# Fitting a nanobody to aspartates and aromatic rings

A surface that mixes aspartates with tryptophans and tyrosines poses two chemical problems at once. Carboxylates are costly to strip of water unless a polar partner replaces it, while aromatic rings offer broad faces for packing. This site, on a DUF1292 domain-containing protein from Negativicutes, had both, and the binder was a 124-residue nanobody.

Target sequence: MKVRYIGPNQGVDAFTSNKIYAVVGVKVPWIKIIDDSGEDYVYLINEPRLLDSEVSGKFEIVEDDENGTLKKAFDEAKKWANPN

Starting nanobody: QVQLVESGGGLVQTGDSLRLSCAASGRTSSIYSMGWFRQAPGKERELVAAISSDGSKIYYADFAKGRFTISRDNAKNMLYLRMSSLKPEDTAVYYCAAPVLIPVGGSARLRLYWGQGTQVTVSS

In silico complex, binder last:
């Protein structure tokens, strides 16, 4: 499973604009990604940024699995971004 | 280090109520948000409810709306899940989870920490 980060670079070692990242876990609203540091960390599906960054980018699905795990997670995360 | 310990699970009957607790210890100032997940046998772990650090934003899964209530007591570092109108379909191991701040080169990252889980079994 893979996503592309679209947005401004995040820190020195989190996300680089337009770079593709491996997804190693999903627990909505969280996605576990091997970021530019080479280690796995969690990020919000709908708000991919460092907590000290005022500007967020977005993830774009590049490669999903045969069960559509990323598609389902992204759809569910929209409910989290607009809590009841 | 952060540790999460669930309690309050057990065997109950359809229609009963049950309150789950999660005690957070260690570097609790590093906890951002908290949530409950559950896992039934042969199924994937699914979100039940989540609550923001200040308690102002709450999310429930569709199956939990109207029956379950999430709350937190930041002074005691406790997370709660009150479950009412329990059904056999609610039978699962319930996990407390929290994203925790990890310092990396002056910038914080997040890792998701889990408790060991507490079993809830609802009989007909």
């Amino acid at each position: 499973m893979k996503v592309r980060y679209i947005g401004p670079n995040q820190g020195v070692d989190a996300f680089t604009s337009n770079k593709i990242y491996a997804v190693v876990g999903v627990k909505v609203p969280w996605i576990k990604i091997i970021d530019d540091s080479g280690e796995d960390y969690v990020y919000l599906i709908n708000e991919p940024r460092l907590l000290d960054s005022e500007v967020s980018g977005k993830f774009e699905i590049v490669e999903d699995d045969e069960n559509g795990t990323l598609k389902k997670a992204f759809d569910e995360a929209k409910k989290w971004a607009n809590p009841n | 280090q952060v540790q999460l310990v669930e309690s309050g699970g057990g065997l109950v009957q359809t229609g009963d109520s049950l309150r789950l607790s999660c005690a957070a210890s260690g570097r609790t100032s590093s906890i951002y948000s908290m949530g409950w997940f559950r896992q039934a046998p042969g199924k994937e772990r699914e979100l039940v409810a989540a609550i923001s650090s200040d308690g102002s934003k709450i999310y429930y899964a569709d199956f939990a709306k109207g029956r379950f209530t999430i709350s937190r007591d930041n002074a005691k570092n406790m997370l709660y899940l009150r479950m009412s109108s329990l059904k056999p379909e609610d039978t699962a191991v319930y996990y407390c989870a929290a994203p925790v701040l990890i310092p990396v080169g002056g910038s914080a990252r997040l890792r998701l920490y889990w408790g060991q889980g507490t079993q809830v079994t609802v009989s007909s």

Every structure and effect described here came from computational prediction and assessment of the interface, and none was measured. Residues are numbered sequentially along each chain, without an antibody numbering scheme. Each design mutated the baseline, the best nanobody up to that point.

## CDR3 and the strand around Y41

The first design combined V104L and L112V in CDR3, where V104 had rested against the target's Y41 and L112 against its W30. The pair was expected to hurt badly. No reliable complex emerged, so the cause was unclear, although even conservative swaps can disturb a loop's shape.

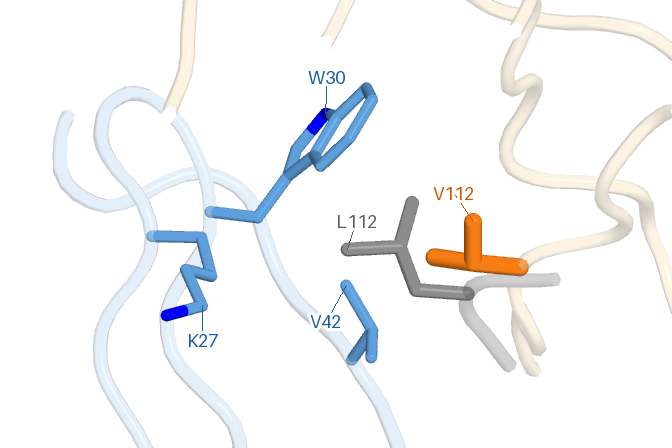
L112V near the target's K27, W30 and V42, with the old side chain in gray, the new one in orange and target residues in blue. Each close-up shows one of several predicted models, with close polar atoms joined by dashes; some don't hold up in repeat predictions, and the text doesn't count them.

Next came P99Y, S107R and R111E. P99 had leaned on the target's W30, and S107 had grazed its L50 and D52. R111 had formed a salt bridge with target D40, hydrogen-bonded to that residue's backbone and packed on Y41. The prediction was that these mutations would hurt severely, and the nanobody found no dependable pose. A glutamate facing D40 was a plausible culprit, since it would turn attraction into repulsion.

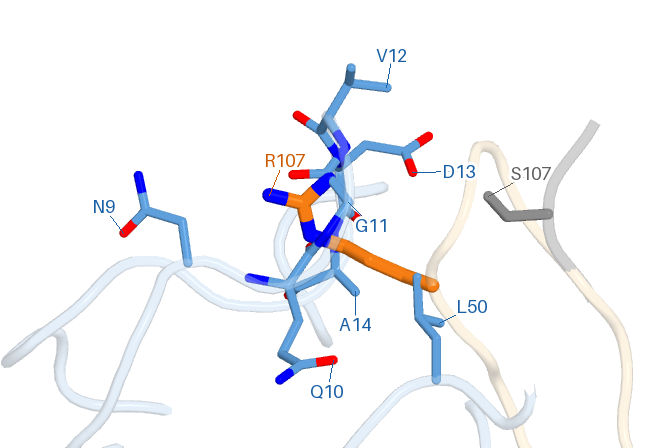
S107R, laid onto the baseline pose, near the target's D13, A14 and L50.

Another design joined R111M to A50I and I58L in CDR2. Besides R111's hold on D40, this involved A50, which lay against target W80, and I58, which brushed P83. Together they were expected to make little difference, and the baseline stayed. M111 kept the packing on Y41 but lost the bonds to D40. I50 packed on the target's P29 and W30, L58 made no lasting contact, and the binder's Y59 let go of E76 and K79. New packing may have offset the losses; in this setting, the charge at 111 was dispensable.

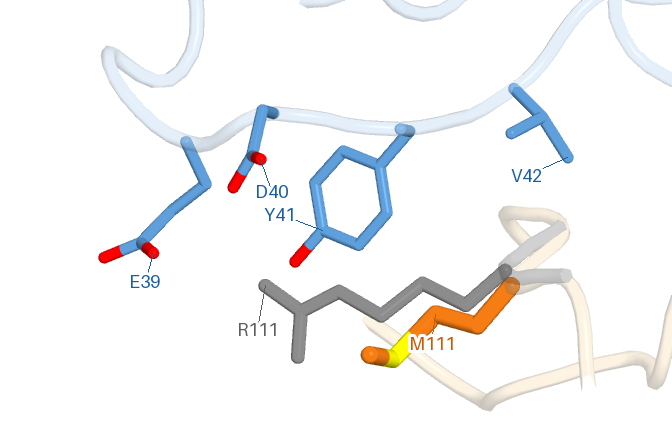
R111M beside the target's D40 and Y41.

## CDR1, CDR2 and the acidic patch

S33D and S107T replaced two serines with only glancing contacts, S33 at the target's W30 and S107 at its L50 and D52. This design was expected to help, and it became the baseline. D33 sat loosely by target W30, L44 and W80, T107 skimmed D13, and the binder's L110 lost its packing on L51. These contacts did not explain the gain.

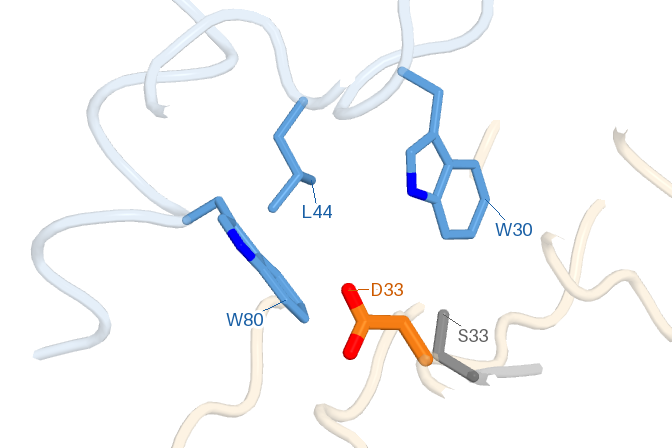
S33D among the target's W30, L44 and W80.

S52E, R109Y and R111L followed. S52 had packed on target W80, and R111 still held D40. R109 had reached into an acidic patch on the target, forming salt bridges with D13 and D35, hydrogen-bonding to Y43 and the D13 backbone, and packing against A14, Y41 and L50. The trio was expected to hurt greatly. No trustworthy pose remained, perhaps because neither tyrosine nor leucine could balance the aspartates' charge.

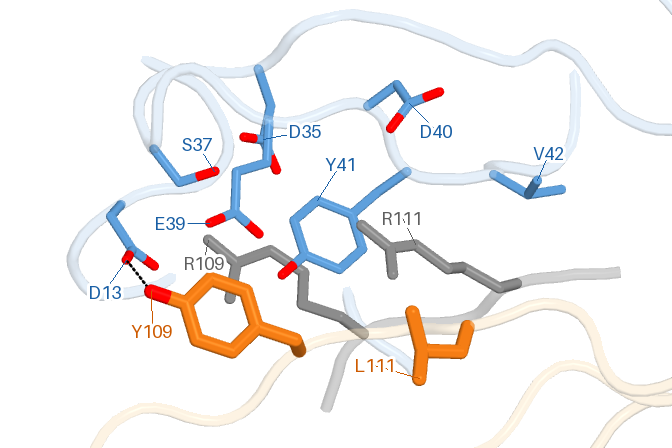
R109Y and R111L near the target's D13, D35, D40 and Y41.

M34F was then paired with R111I, changing a methionine that scarcely reached target W30 and the arginine that engaged D40 and Y41. Here the expected harm was large, with the binder's placement left uncertain. Lost charge alone was an unlikely explanation, given the earlier methionine at 111. Branched isoleucine may have fitted poorly, or phenylalanine at 34 may have crowded the nanobody's core.

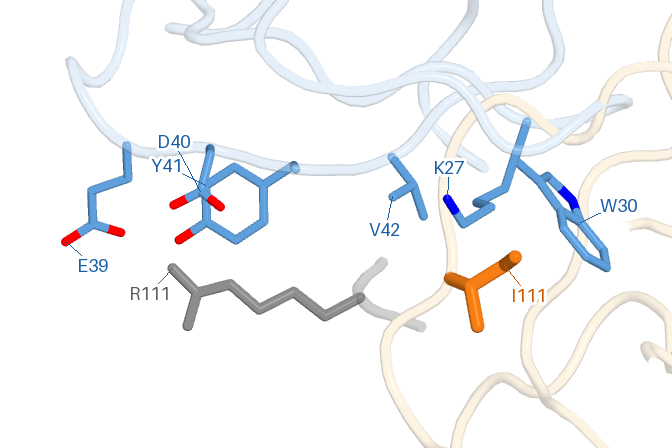
R111I, superimposed on the baseline pose, beside the target's D40, Y41 and V42.

The next design carried Y59L, A108I and R109P. Y59 had hydrogen-bonded to target E76 and packed on K79 and W80, A108 had lightly touched L50, L51 and D52, and R109 had filled the acidic patch. These mutations were expected to hurt sharply, and no credible complex formed. Proline offered no charge for D13 and D35 and might also have bent the loop, though its share of the damage was unknown.

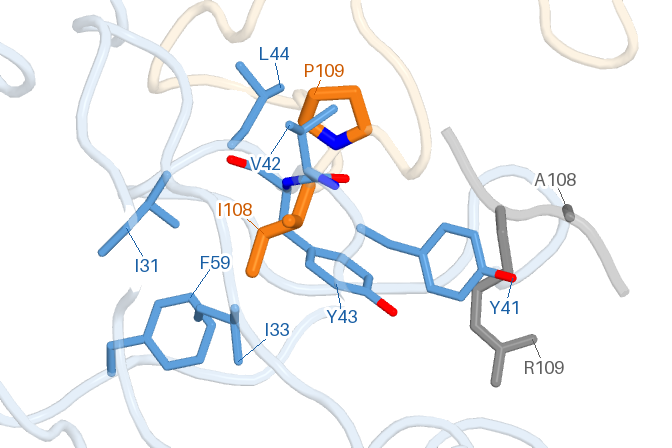
R109P and A108I, placed on the baseline pose, with the target's Y41, V42, Y43 and L44.

## CDR3 and the loops around D13 and L50

P99R, A108Y and R109K changed the proline against target W30, the alanine at the fringe of L50, and the arginine between D13 and D35. The combination was expected to help and was carried forward. K109 preserved the salt bridges, giving up only the hydrogen bond to Y43. R99 packed on target W30 and V42 and hydrogen-bonded to the V42 backbone, while Y108 only grazed L50. Elsewhere, the binder's D33 gained a hydrogen bond to W30 and its T107 one to D52; L110 regained L51, and L112 lost a contact with K27. Keeping the positive charge at 109 while adding polar contacts probably paid off, but no mutation could be credited alone.

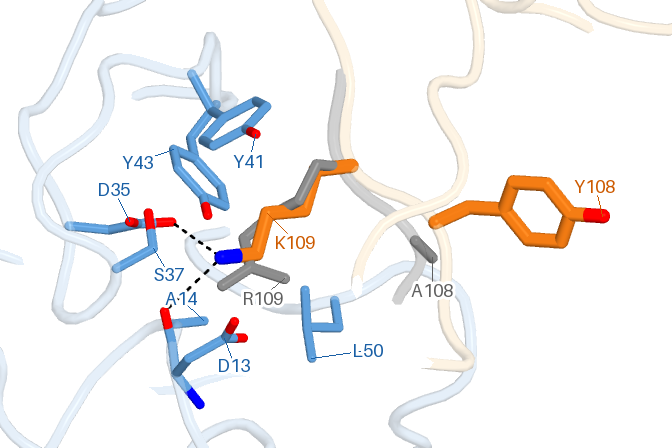
R109K and A108Y near the target's D13, D35, Y43 and L50.

Y32D and K109R came next. Y32 had packed on target L51, and K109 had paired with D13 and D35. The change was expected to hurt, so it was dropped. R109 recovered the hydrogen bond to Y43 and the binder's K57 gained packing on N82, but D32 hardly reached L51. Because arginine had served at 109 before, removing the ring from a hydrophobic neighbor seemed the likelier cost.

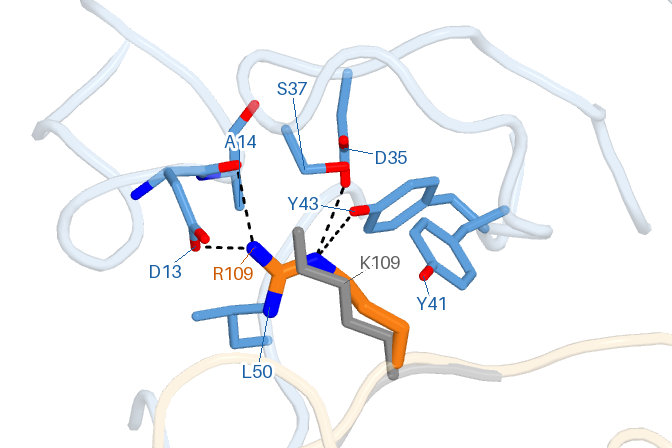
K109R among the target's D13, D35 and Y43.

Y59D, T107H and R111K were then applied together. In this baseline, Y59 packed on target W80, T107 hydrogen-bonded to D52, and R111 contacted Y41 and the D40 backbone without a salt bridge. The set was expected to help, making it the new baseline. K111 kept those contacts and restored the bridge to D40, H107 hydrogen-bonded to D13 and packed on L50, and D59 stayed against W80. The framework's R45 and A61 gained packing on target K27 and W80, respectively, although D33 lost W30 and D62 lost its salt bridge to K79. Better pairing with the target's aspartates may have outweighed those losses.

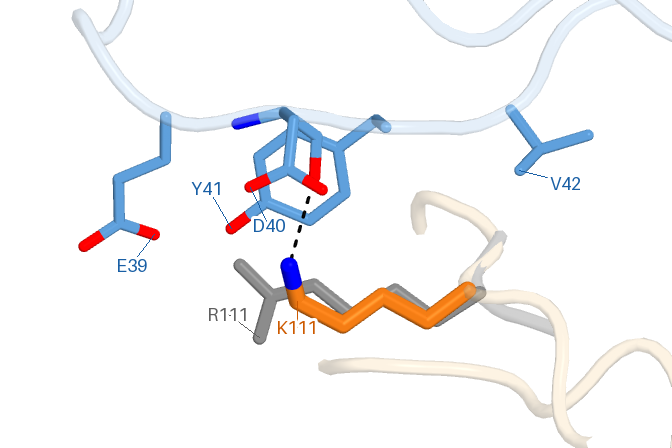
R111K alongside the target's D40 and Y41.

H107K and K109N altered both residues then bonded to target D13: the histidine that also touched L50, and the lysine that also bridged to D35. This was expected to hurt a great deal. With no convincing pose to inspect, one possible reading was that short, neutral asparagine left the acidic patch unsatisfied, and a lysine two positions away could not substitute.

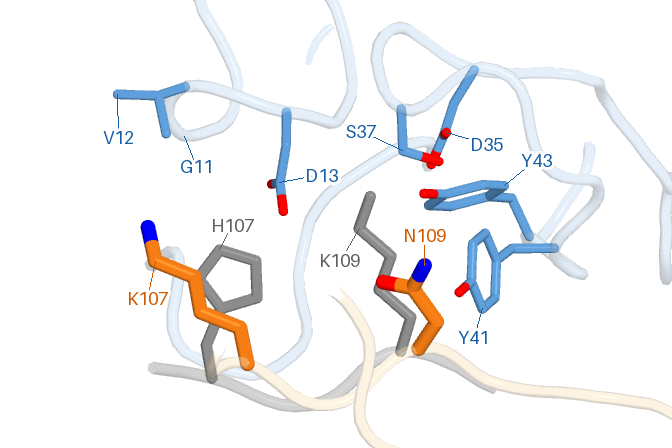
H107K and K109N, overlaid on the baseline pose, near the target's D13, D35 and Y41.

## W30 and the target's C-terminal tail

K57R and K111Y addressed separate areas. K57 had hydrogen-bonded to the backbone of target N82 and packed on N84, while K111 had held D40 and Y41. The pair was expected to hurt considerably. R57 only skimmed N82 and N84, and Y111 barely met D40. Both sets of contacts had faded, suggesting that slender lysines fitted where broader groups did not.

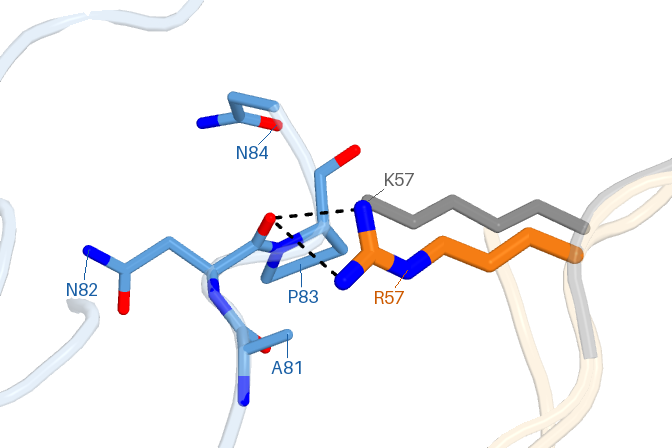
K57R beside the target's N82, P83 and N84.

Y32A, D33E and R99N followed. Y32 had covered target L51, D33 had sat loosely near W30 and N84, and R99 had packed on W30 while now hydrogen-bonding to the N84 backbone. The design was expected to hurt markedly. E33 gained a hydrogen bond and packing with W30, but A32 made no stable contact, and N99 kept W30 without reaching N84. The framework's L47 and A61 also lost target P29 and W80. Shortening residues 32 and 99 probably cost more than E33 returned.

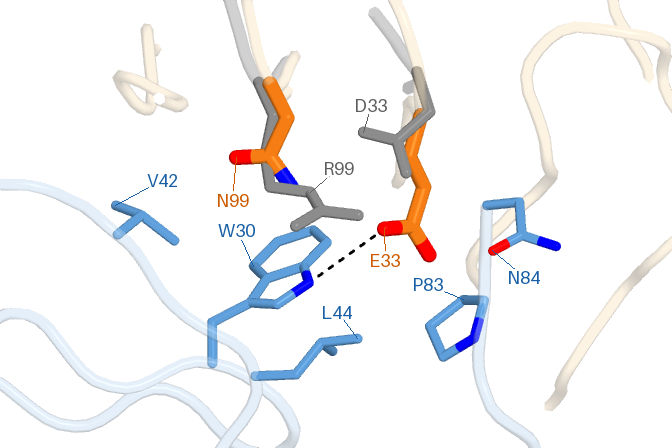
R99N and D33E near the target's W30 and N84.

Another design combined S52D, D59S and A97D. S52 had just reached target N84, D59 had packed on W80, and A97 had brushed W30. Again the mutations were expected to hurt badly. S59 still touched W80, and the new aspartate at 52 found no steady partner. D97 formed a salt bridge with target K27, but the binder's R99 ended up near that same positive charge. Although H107 gained contacts with target D52, the framework's F37, R45 and L47 lost W30, K27 and P29. The new bridge apparently could not make up for this disruption.

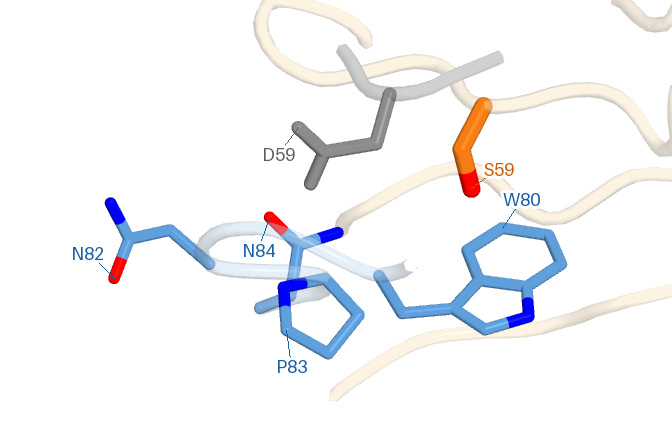
D59S near the target's W80, N82 and N84.

Y32D, D33N and R99F revisited the tyrosine on target L51, the aspartate near W30, and the arginine spanning W30 and N84. A large setback was expected. F99 packed on W30 and V42, and N33 took up a hydrogen bond to the N84 backbone, but D32 had no lasting contact. L47 gained W30, and H107 traded target D13 for D52, while V104 and L112 came off Y41 and W30. Losing L51 and loosening CDR3 probably outweighed the new contacts.

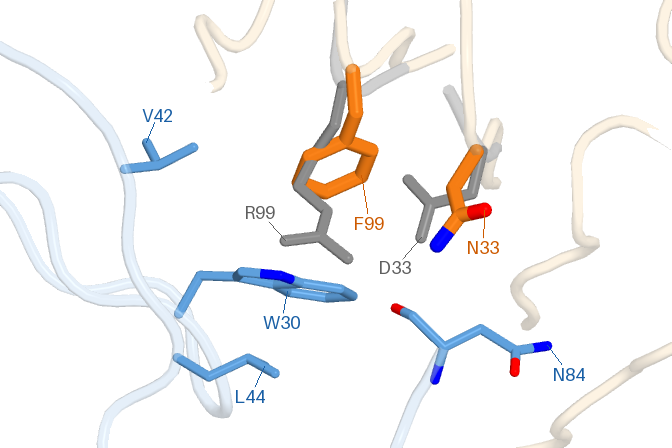
R99F and D33N with the target's W30, V42 and N84.

K57R, D59Y and R99Y changed the lysine bonded to target N82, the aspartate against W80, and the arginine linking W30 to N84. They were expected to hurt substantially, and the pose shifted. R57 packed on target W80, A81 and P83, Y59 on W80, and Y99 on W30 and V42. D33 gained W30 and H107 gained target D52, but F37, R45 and L47 lost their packing. Neither backbone hydrogen bond to the tail survived, which suggested that these bonds had helped position the nanobody.

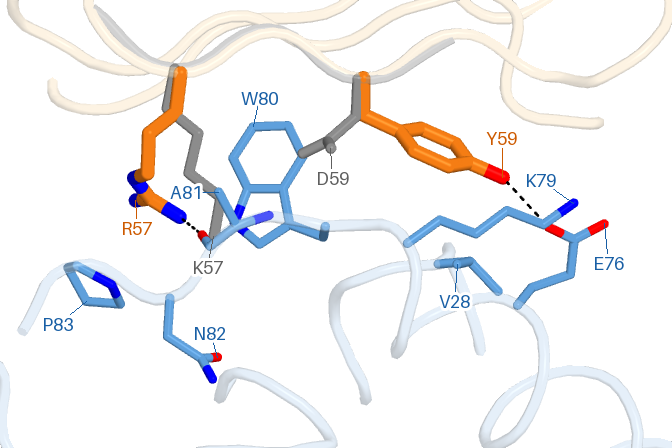
K57R and D59Y, with the old binder laid onto the new pose, near the target's W80, N82 and P83.

## The interface as a whole

The best design was the baseline established by Y59D, T107H and R111K, which also inherited S33D, P99R, A108Y and R109K. It was predicted to be far better than the starting nanobody, and its interface was modelled with confidence.

Final nanobody: QVQLVESGGGLVQTGDSLRLSCAASGRTSSIYDMGWFRQAPGKERELVAAISSDGSKIDYADFAKGRFTISRDNAKNMLYLRMSSLKPEDTAVYYCAARVLIPVGGHYKLKLYWGQGTQVTVSS

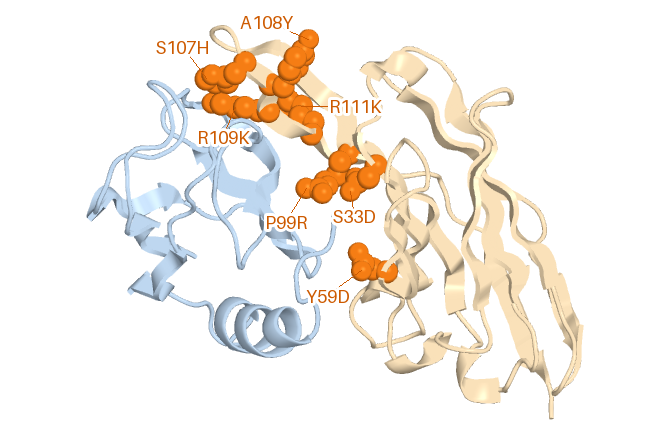
The final complex, with the target in pale blue, the nanobody in pale orange and side chains that differ from the start as orange spheres.

Because mutations always came in groups, preferences at single positions remained inferences. The predictions favored a long, positive side chain at binder position 109 for the target's D13 and D35. At 111 they favored an unbranched, flexible one along Y41, preferably lysine paired with D40, though methionine was tolerated. Between them, L110 hydrogen-bonded backbone to backbone with target V42, and nearby H107 suited D13 and L50.

Around this core, the models favored tyrosine at 32 against target L51, valine at 104 against Y41, leucine at 112 against W30, and framework packing on K27, P29, W30 and W80. R99 and K57 supplied hydrogen bonds to the backbone of the target's tail, and aspartates at 33 and 59 accompanied gains without an evident mechanism.

The changes to avoid, by these predictions, were neutral residues at 109; acidic, branched or aromatic ones at 111; small replacements for Y32; acids at 52; and trading away R99 or K57. New contacts were of little use when they came at the expense of the existing packing.